Interviewer: The target is the plasmid mobilization relaxosome protein MobC from Bacteroidales: MKSPKNPNRPRGGRPPKPETERLKRRLVVCLTETDYDALCRKARVAGLVCAEYARRALARSIVRARMTPEMLTLLRQLTGMANNLNQLARMAHVAGYGRDAATLAALVDRIDTLLTRIDKLP

The starting design is a 70-residue minibinder: DEWAELAEEIEALDADPDPTLDDVVDATREVLRLPRALMREGGSGSGSPATQRGVRALLNLVQDFIDRND

Predicted starting complex, target first:
């Protein structure tokens, strides 16, 4: 007729999906309302319940060291200087660009100085 | 043409990989080649659009780096 399955099977090869191997460990985290809403929106787009989305995100994520306030300040200065560079490039034409050469050179030098400061950050 | 390829490289760096701070610094140094070349050529019209594209790509890269790592 039919036989009962062998309850003592060989060791499974690779780890199976969480739902087949049992989710045995529990982690409790508290989120701000904003972060919780963002998580649920991402899960809905992915077609997952929030818990499954969070579990997959945690399994794939690496928490990076926080950016220091000094690094943030320097990077935001870089954004501002790059925007100034873009404005100069937009307004350039042969005659006008020659008149702005000193301004452009000074801006490039300031960007180089900023990059040196970023390189020296721990 | 060389400059357009640089801009495309920076756009690709922002789009797919998770760039490091060193990648952002290197991209900025490469982008600075654009205004330097433009100054040598007397500001020809052909150089200015590539400079704008490259600098815009750099802006996006730096801002996205800040957003991803803040």
């Amino acid at each position: 007729m039919k036989s009962p399955k062998n309850p003592n099977r060989p060791r499974g090869g690779r780890p199976p999906k969480p739902e087949t191997e049992r989710l045995k460990r529990r982690l409790v985290v508290c989120l701000t309302e904003t972060d919780y809403d963002a998580l649920c929106r991402k899960a809905r787009v992915a077609g997952l319940v929030c818990a499954e989305y969070a579990r997959r995100a945690l399994a794939r994520s690496i928490v990076r060291a926080r950016m220091t306030p000094e690094m943030l300040t320097l990077l935001r200065q870089l954004t501002g200087m790059a925007n100034n560079l873009n404005q100069l490039a937009r307004m350039a034409h042969v005659a006008g660009y020659g008149r702005d050469a000193a301004t452009l050179a000074a801006l490039v030098d300031r960007i180089d100085t900023l990059l040196t400061r970023i390189d020296k950050l721990p | 043409d060389e400059w357009a390829e640089l801009a495309e490289e920076i756009e690709a760096l922002d789009a797919d990989p998770d760039p490091t701070l060193d990648d952002v610094v290197d991209a900025t140094r490469e982008v600075l080649r654009l205004p330097r070349a433009l100054m040598r050529e007397g500001g020809s019209g052909s150089g200015s659009p590539a400079t704008q594209r490259g600098v815009r790509a750099l802006l996006n890269l730096v801002q996205d780096f800040i957003d991803r790592n803040d």

Where do they meet?

Designer: The binder's second and third helices lie against a largely helical site, where hydrophobic target residues such as L75, L85, L104 and L115 sit alongside charged ones. All structures and binding outcomes here are computed, not measured.

Interviewer: Does the R29V mutant bind more tightly than the starting design?

Designer: No, far less tightly, the prediction says. In helix 2, R29 forms a salt bridge with target D119. The mutant has no reliable pose, so its contacts cannot explain the drop. The starting design stays.

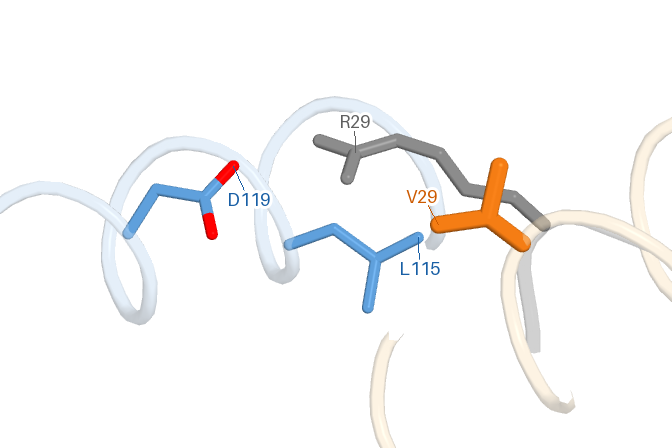
R29V overlaid on the earlier pose near target L115 and D119, with the old side chain gray, the new orange and target residues blue. The close-ups each come from a single predicted structure, whose polar contacts are dashed; the text counts only contacts that most of the models share.

Interviewer: Should S46F bind worse?

Designer: No, it is predicted to bind better, and becomes the current lead. The loop serine has no consistent partner, whereas phenylalanine reaches target L85, L88, A89 and L104. Covering that hydrophobic patch probably helps, and both binding helices also gain contacts.

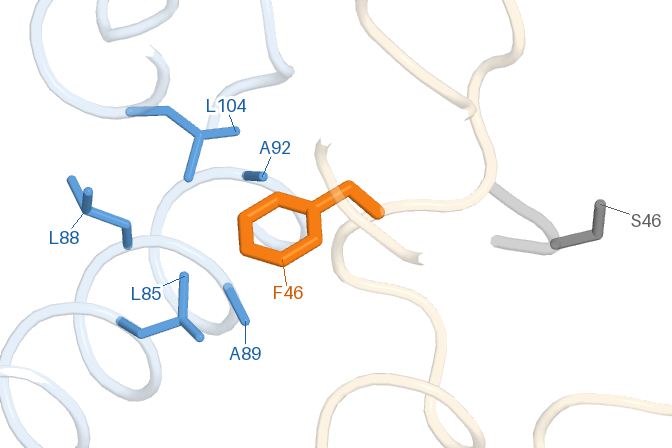
S46F near target L85, L88, A89 and L104, with the old binder overlaid on the new pose.

Interviewer: After M39Y, is binding more or less avid?

Designer: Apparently neither; modelled binding looks unchanged. This helix 2 methionine touches target A105 and V108. Tyrosine trades V108 for A101, hydrogen-bonding to its backbone, in what seems an even exchange. M39 stays.

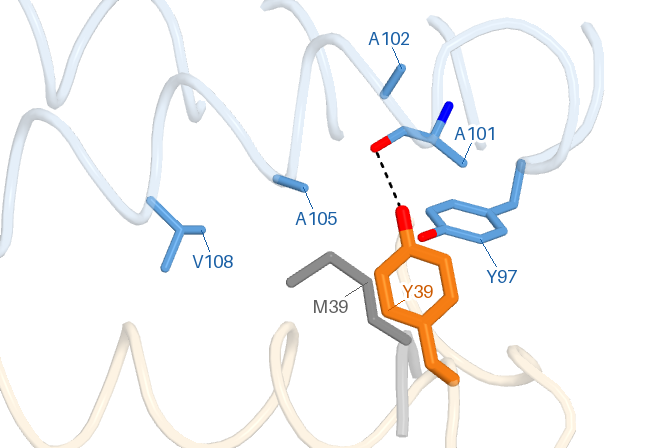
M39Y with target A101, A105 and V108.

Interviewer: Does I66Y make the association less stable?

Designer: No, predicted stability increases, so Y66 joins F46 in the current lead. From helix 3, tyrosine keeps isoleucine's contacts with target L75 and R76 and adds L72, plausibly burying more hydrophobic surface. Other contacts shift too: binder Q52 gains a hydrogen bond to target H93, while binder D70 loses its salt bridge to target R76.

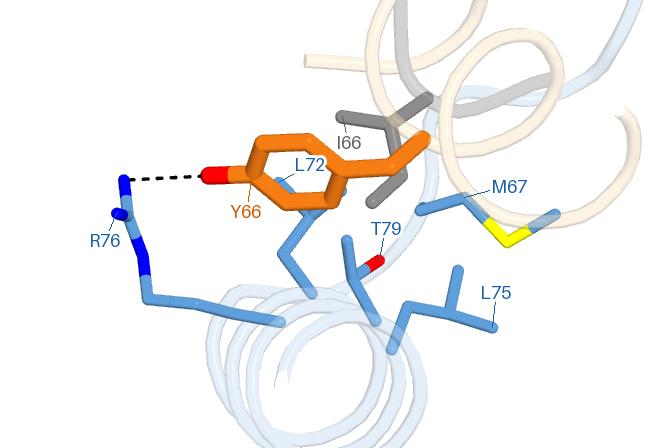
I66Y with target L72, L75 and R76.

Interviewer: Would ordering P35I give me a better binder?

Designer: Yes, a better one by prediction, and it is carried forward. Proline touches target V108; isoleucine instead rests against L85 and L104. An aliphatic side chain probably suits these leucines, and replacing proline, which lacks a backbone amide hydrogen, may steady helix 2.

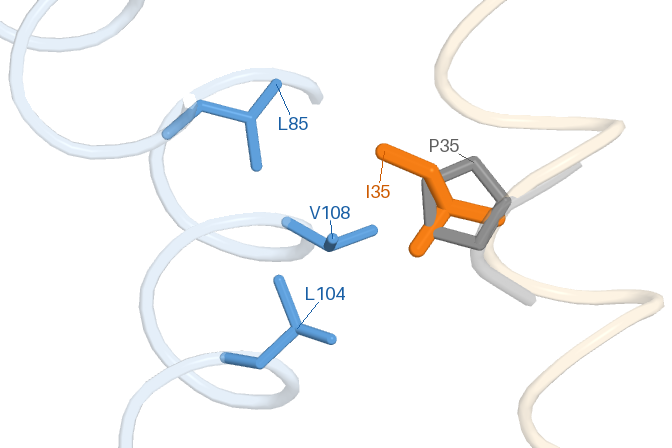
P35I with target L85, L104 and V108.

Interviewer: How does predicted affinity change with F46Y?

Designer: It holds steady, so F46 remains. Tyrosine hydrogen-bonds to the backbone of target L85 and still covers L88, A89 and L104, but gives up A92 and Y97. The gain and losses may cancel.

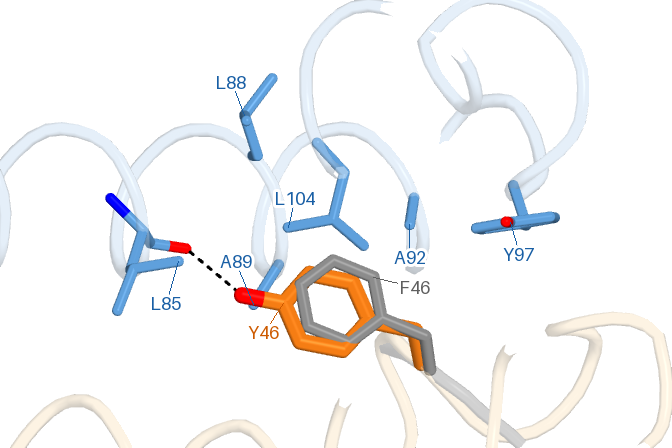
F46Y with target L85, L88, A89, A92, Y97 and L104.

Interviewer: Does the Q52E mutant bind more tightly than the current lead?

Designer: No, just as tightly, as modelled. Glutamate in helix 3 still meets target A89 and H93 but loses glutamine's hydrogen bond to the histidine, suggesting that bond adds little. Q52 stays.

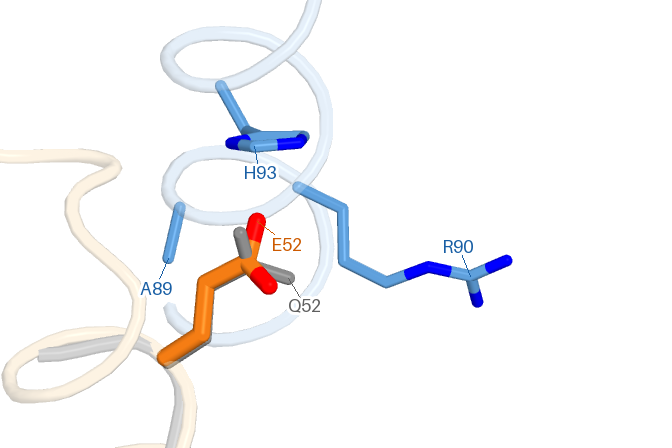
Q52E with target A89, R90 and H93.

Interviewer: For deciding what to keep, should I35L bind worse?

Designer: No, about the same is expected, so keep I35. Leucine retains target L85 and swaps L104 for V108. With equal volume and similar chemistry, the two side chains seem interchangeable here.

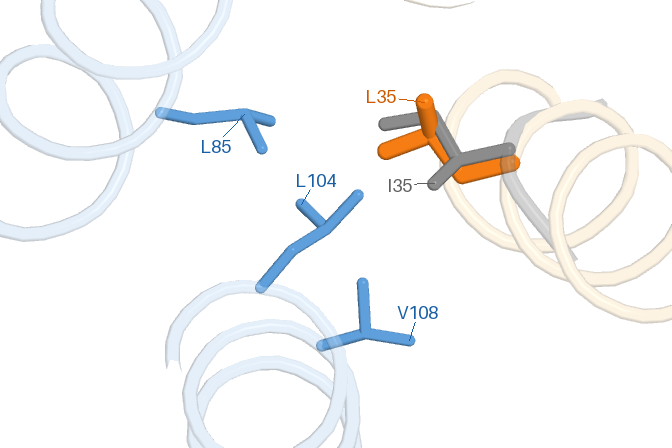
I35L with target L85, L104 and V108.

Interviewer: Does R29Y make binding more or less avid?

Designer: Neither, the prediction suggests, and R29 remains. Tyrosine lies against target L115 as arginine does, and replaces the salt bridge to D119 with a hydrogen bond. The current lead apparently needs no positive charge here.

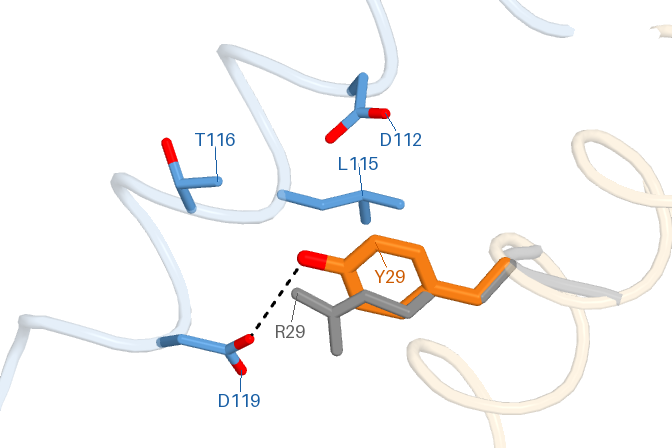
R29Y with target L115 and D119.

Interviewer: Does G47Y destabilize the association?

Designer: No, computed stability is about the same, so G47 stays. Tyrosine preserves the loop's backbone hydrogen bond to target H93 and adds packing against H93 and G96. However, binder F46 loses target L88 and A89, and binder I35 loses target L104, perhaps offsetting that.

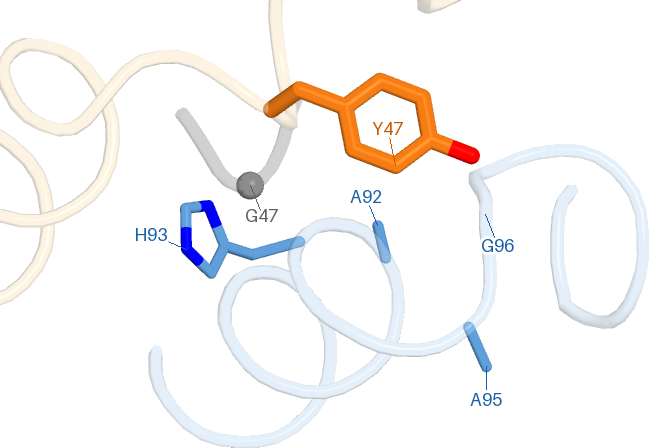
G47Y near target H93 and G96, with the old binder overlaid on the new pose.

Interviewer: Would L59V be a better binder to order?

Designer: No, it is predicted to be equivalent, and is not kept. Although shorter than leucine, valine reaches the same target residues from helix 3: A82, N83 and N86.

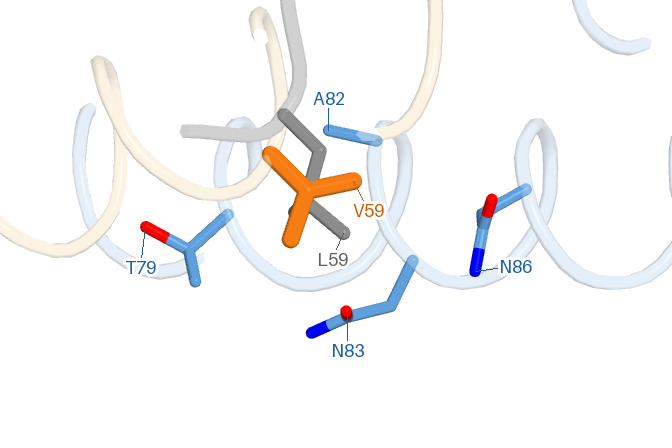
L59V with target A82, N83 and N86.

Interviewer: Describe the effect of I35V on predicted affinity.

Designer: It holds steady, leaving I35 in place. The smaller valine keeps target L104 but no longer reaches L85. Binder F46 picks up that contact, which may compensate.

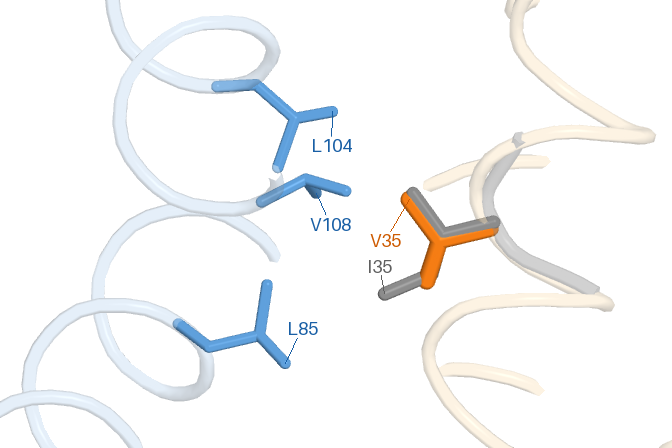
I35V with target L85, L104 and V108.

Interviewer: Does R29L tighten binding?

Designer: No, modelled binding is just as tight, so R29 stays. Leucine keeps the contact with target L115 and makes none with D119. In the current lead, then, the salt bridge looks dispensable.

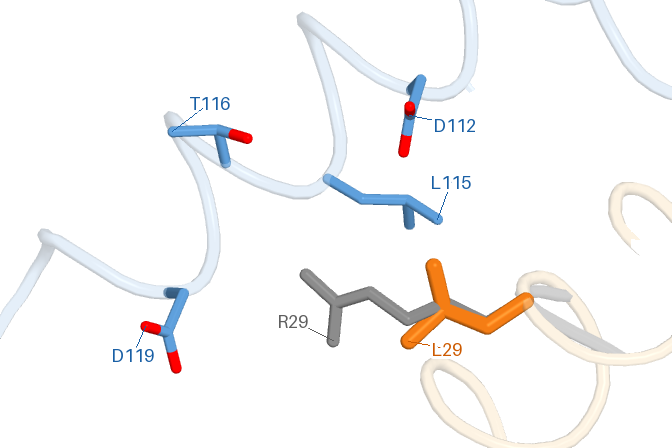
R29L with target L115 and D119.

Interviewer: Should the T28V mutant bind worse than the current lead?

Designer: No, about the same in the prediction. Exchanging threonine's hydroxyl for a methyl in helix 2 retains target L115 and adds L78, but the extra contact brings no evident benefit. T28 remains.

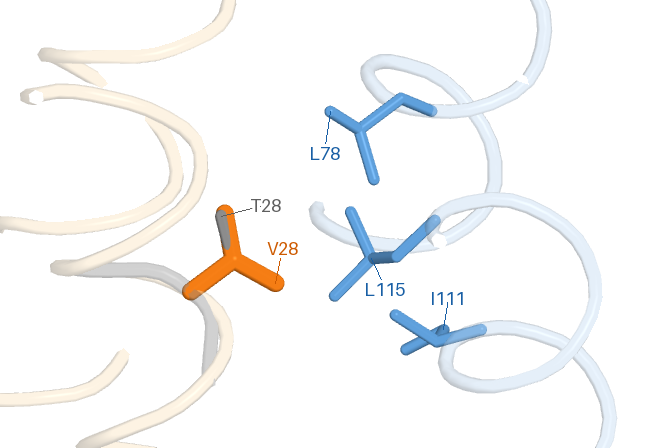
T28V with target L78, I111 and L115.

Interviewer: After Q63L, does the binder hold on more or less avidly?

Designer: Predicted binding looks unchanged, so Q63 stays. Both side chains touch target T79 from helix 3, and that contact seems indifferent to whether the tip is polar or hydrophobic.

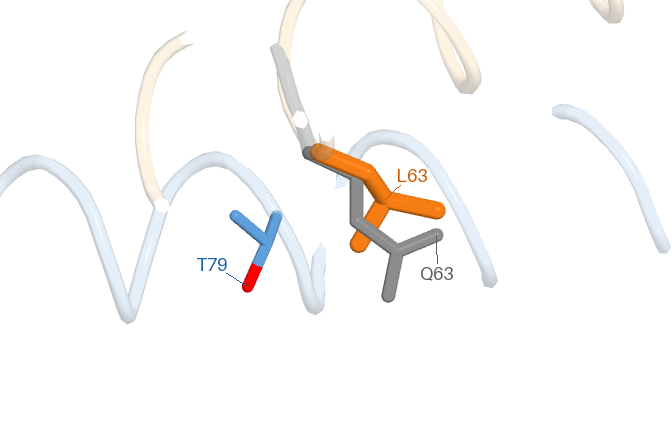
Q63L with target T79.

Interviewer: Is the association less stable with I35Y?

Designer: Yes, it is computed to be less stable, and I35 stays. Tyrosine keeps target L85 and L104 and adds V108, yet binder Q52 loses both its packing and its hydrogen bond with target H93. The bulky, polar-tipped ring may fit poorly and shift the neighbouring interface.

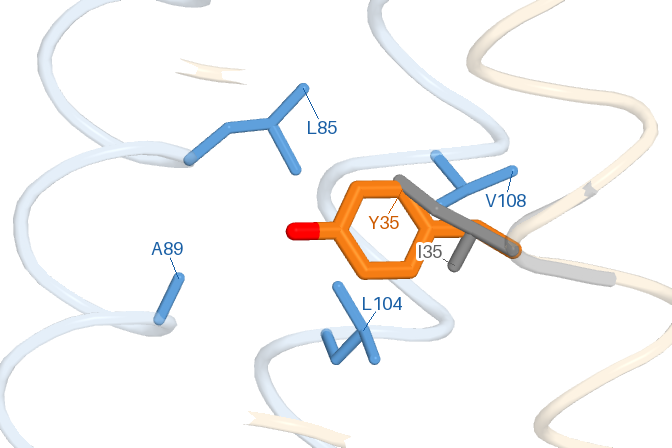
I35Y with target L85, A89, L104 and V108.

Interviewer: Would ordering Q52I improve on what I have?

Designer: No, expect an equivalent binder, and keep Q52. Isoleucine maintains contact with target A89 and H93 without the hydrogen bond, so packing may be enough here. Binder Y66 also loses a hydrogen bond to target R76, at no apparent cost.

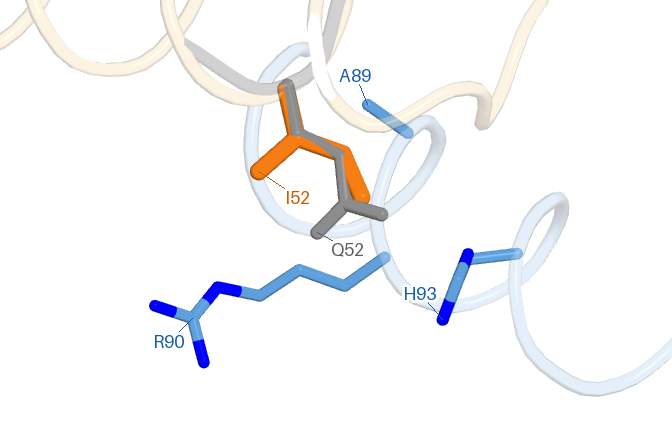
Q52I with target A89, R90 and H93.

Interviewer: What happens to predicted affinity with L59A?

Designer: It stays level, and the replacement is not adopted. Alanine keeps target A82 but loses N83 and N86. Binder R56 also no longer sits close to target R90, so reduced repulsion could offset the lost packing, or that packing may simply matter little.

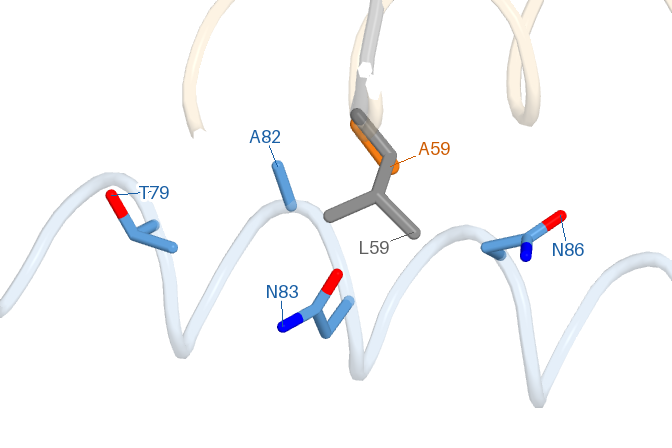
L59A with target A82, N83 and N86.

Interviewer: Does the V55S mutant bind more tightly?

Designer: No, equally tightly by prediction, so V55 remains. In helix 3, valine rests against target L85 and N86. Serine gives up L85 but hydrogen-bonds to N86, as does the backbone of binder R56, possibly balancing the loss.

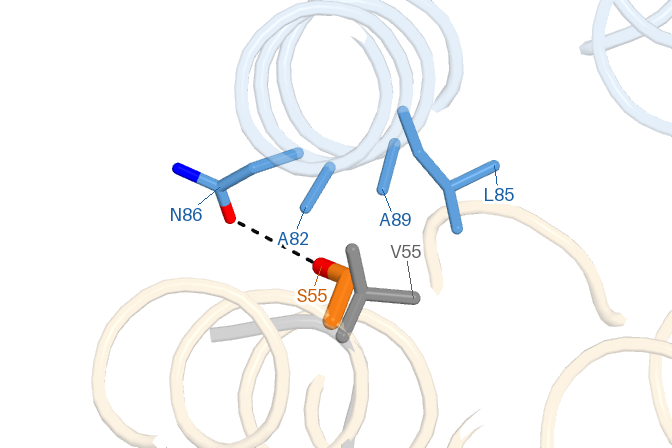
V55S with target L85 and N86.

Interviewer: Which design ranks highest overall?

Designer: The one carrying S46F, I66Y and P35I, predicted to bind far better than the start, with a confidently modelled interface: DEWAELAEEIEALDADPDPTLDDVVDATREVLRLIRALMREGGSGFGSPATQRGVRALLNLVQDFYDRND

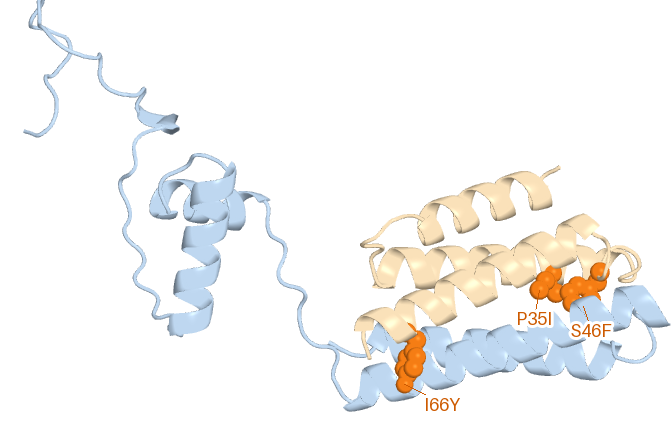
The final complex, with the target pale blue, the binder pale orange, and binder I35, F46 and Y66 as orange spheres.

Interviewer: So what does this target want from a binder?

Designer: The predictions favor covering its hydrophobic surfaces with side chains of suitable size. That means an aromatic ring at binder position 46, over target L88, A89 and L104; isoleucine, leucine or valine at binder 35, beside the same patch; and tyrosine at binder 66, against target L72, L75 and R76. Binder L21, V25, L32, V62 and F65 supply further packing, and binder D18 and R36 form salt bridges, though no mutant tests these.

Binder positions 28, 39, 47, 52, 55, 59 and 63 tolerate the replacements tried, and an extra hydrogen bond or contact does not by itself mean better predicted binding. The predictions disfavor proline or tyrosine at 35 and serine at 46. Position 29 calls for care: valine fares far worse in the starting design, while leucine and tyrosine are tolerated in the improved one, so either the side chain or the surrounding design could account for the difference.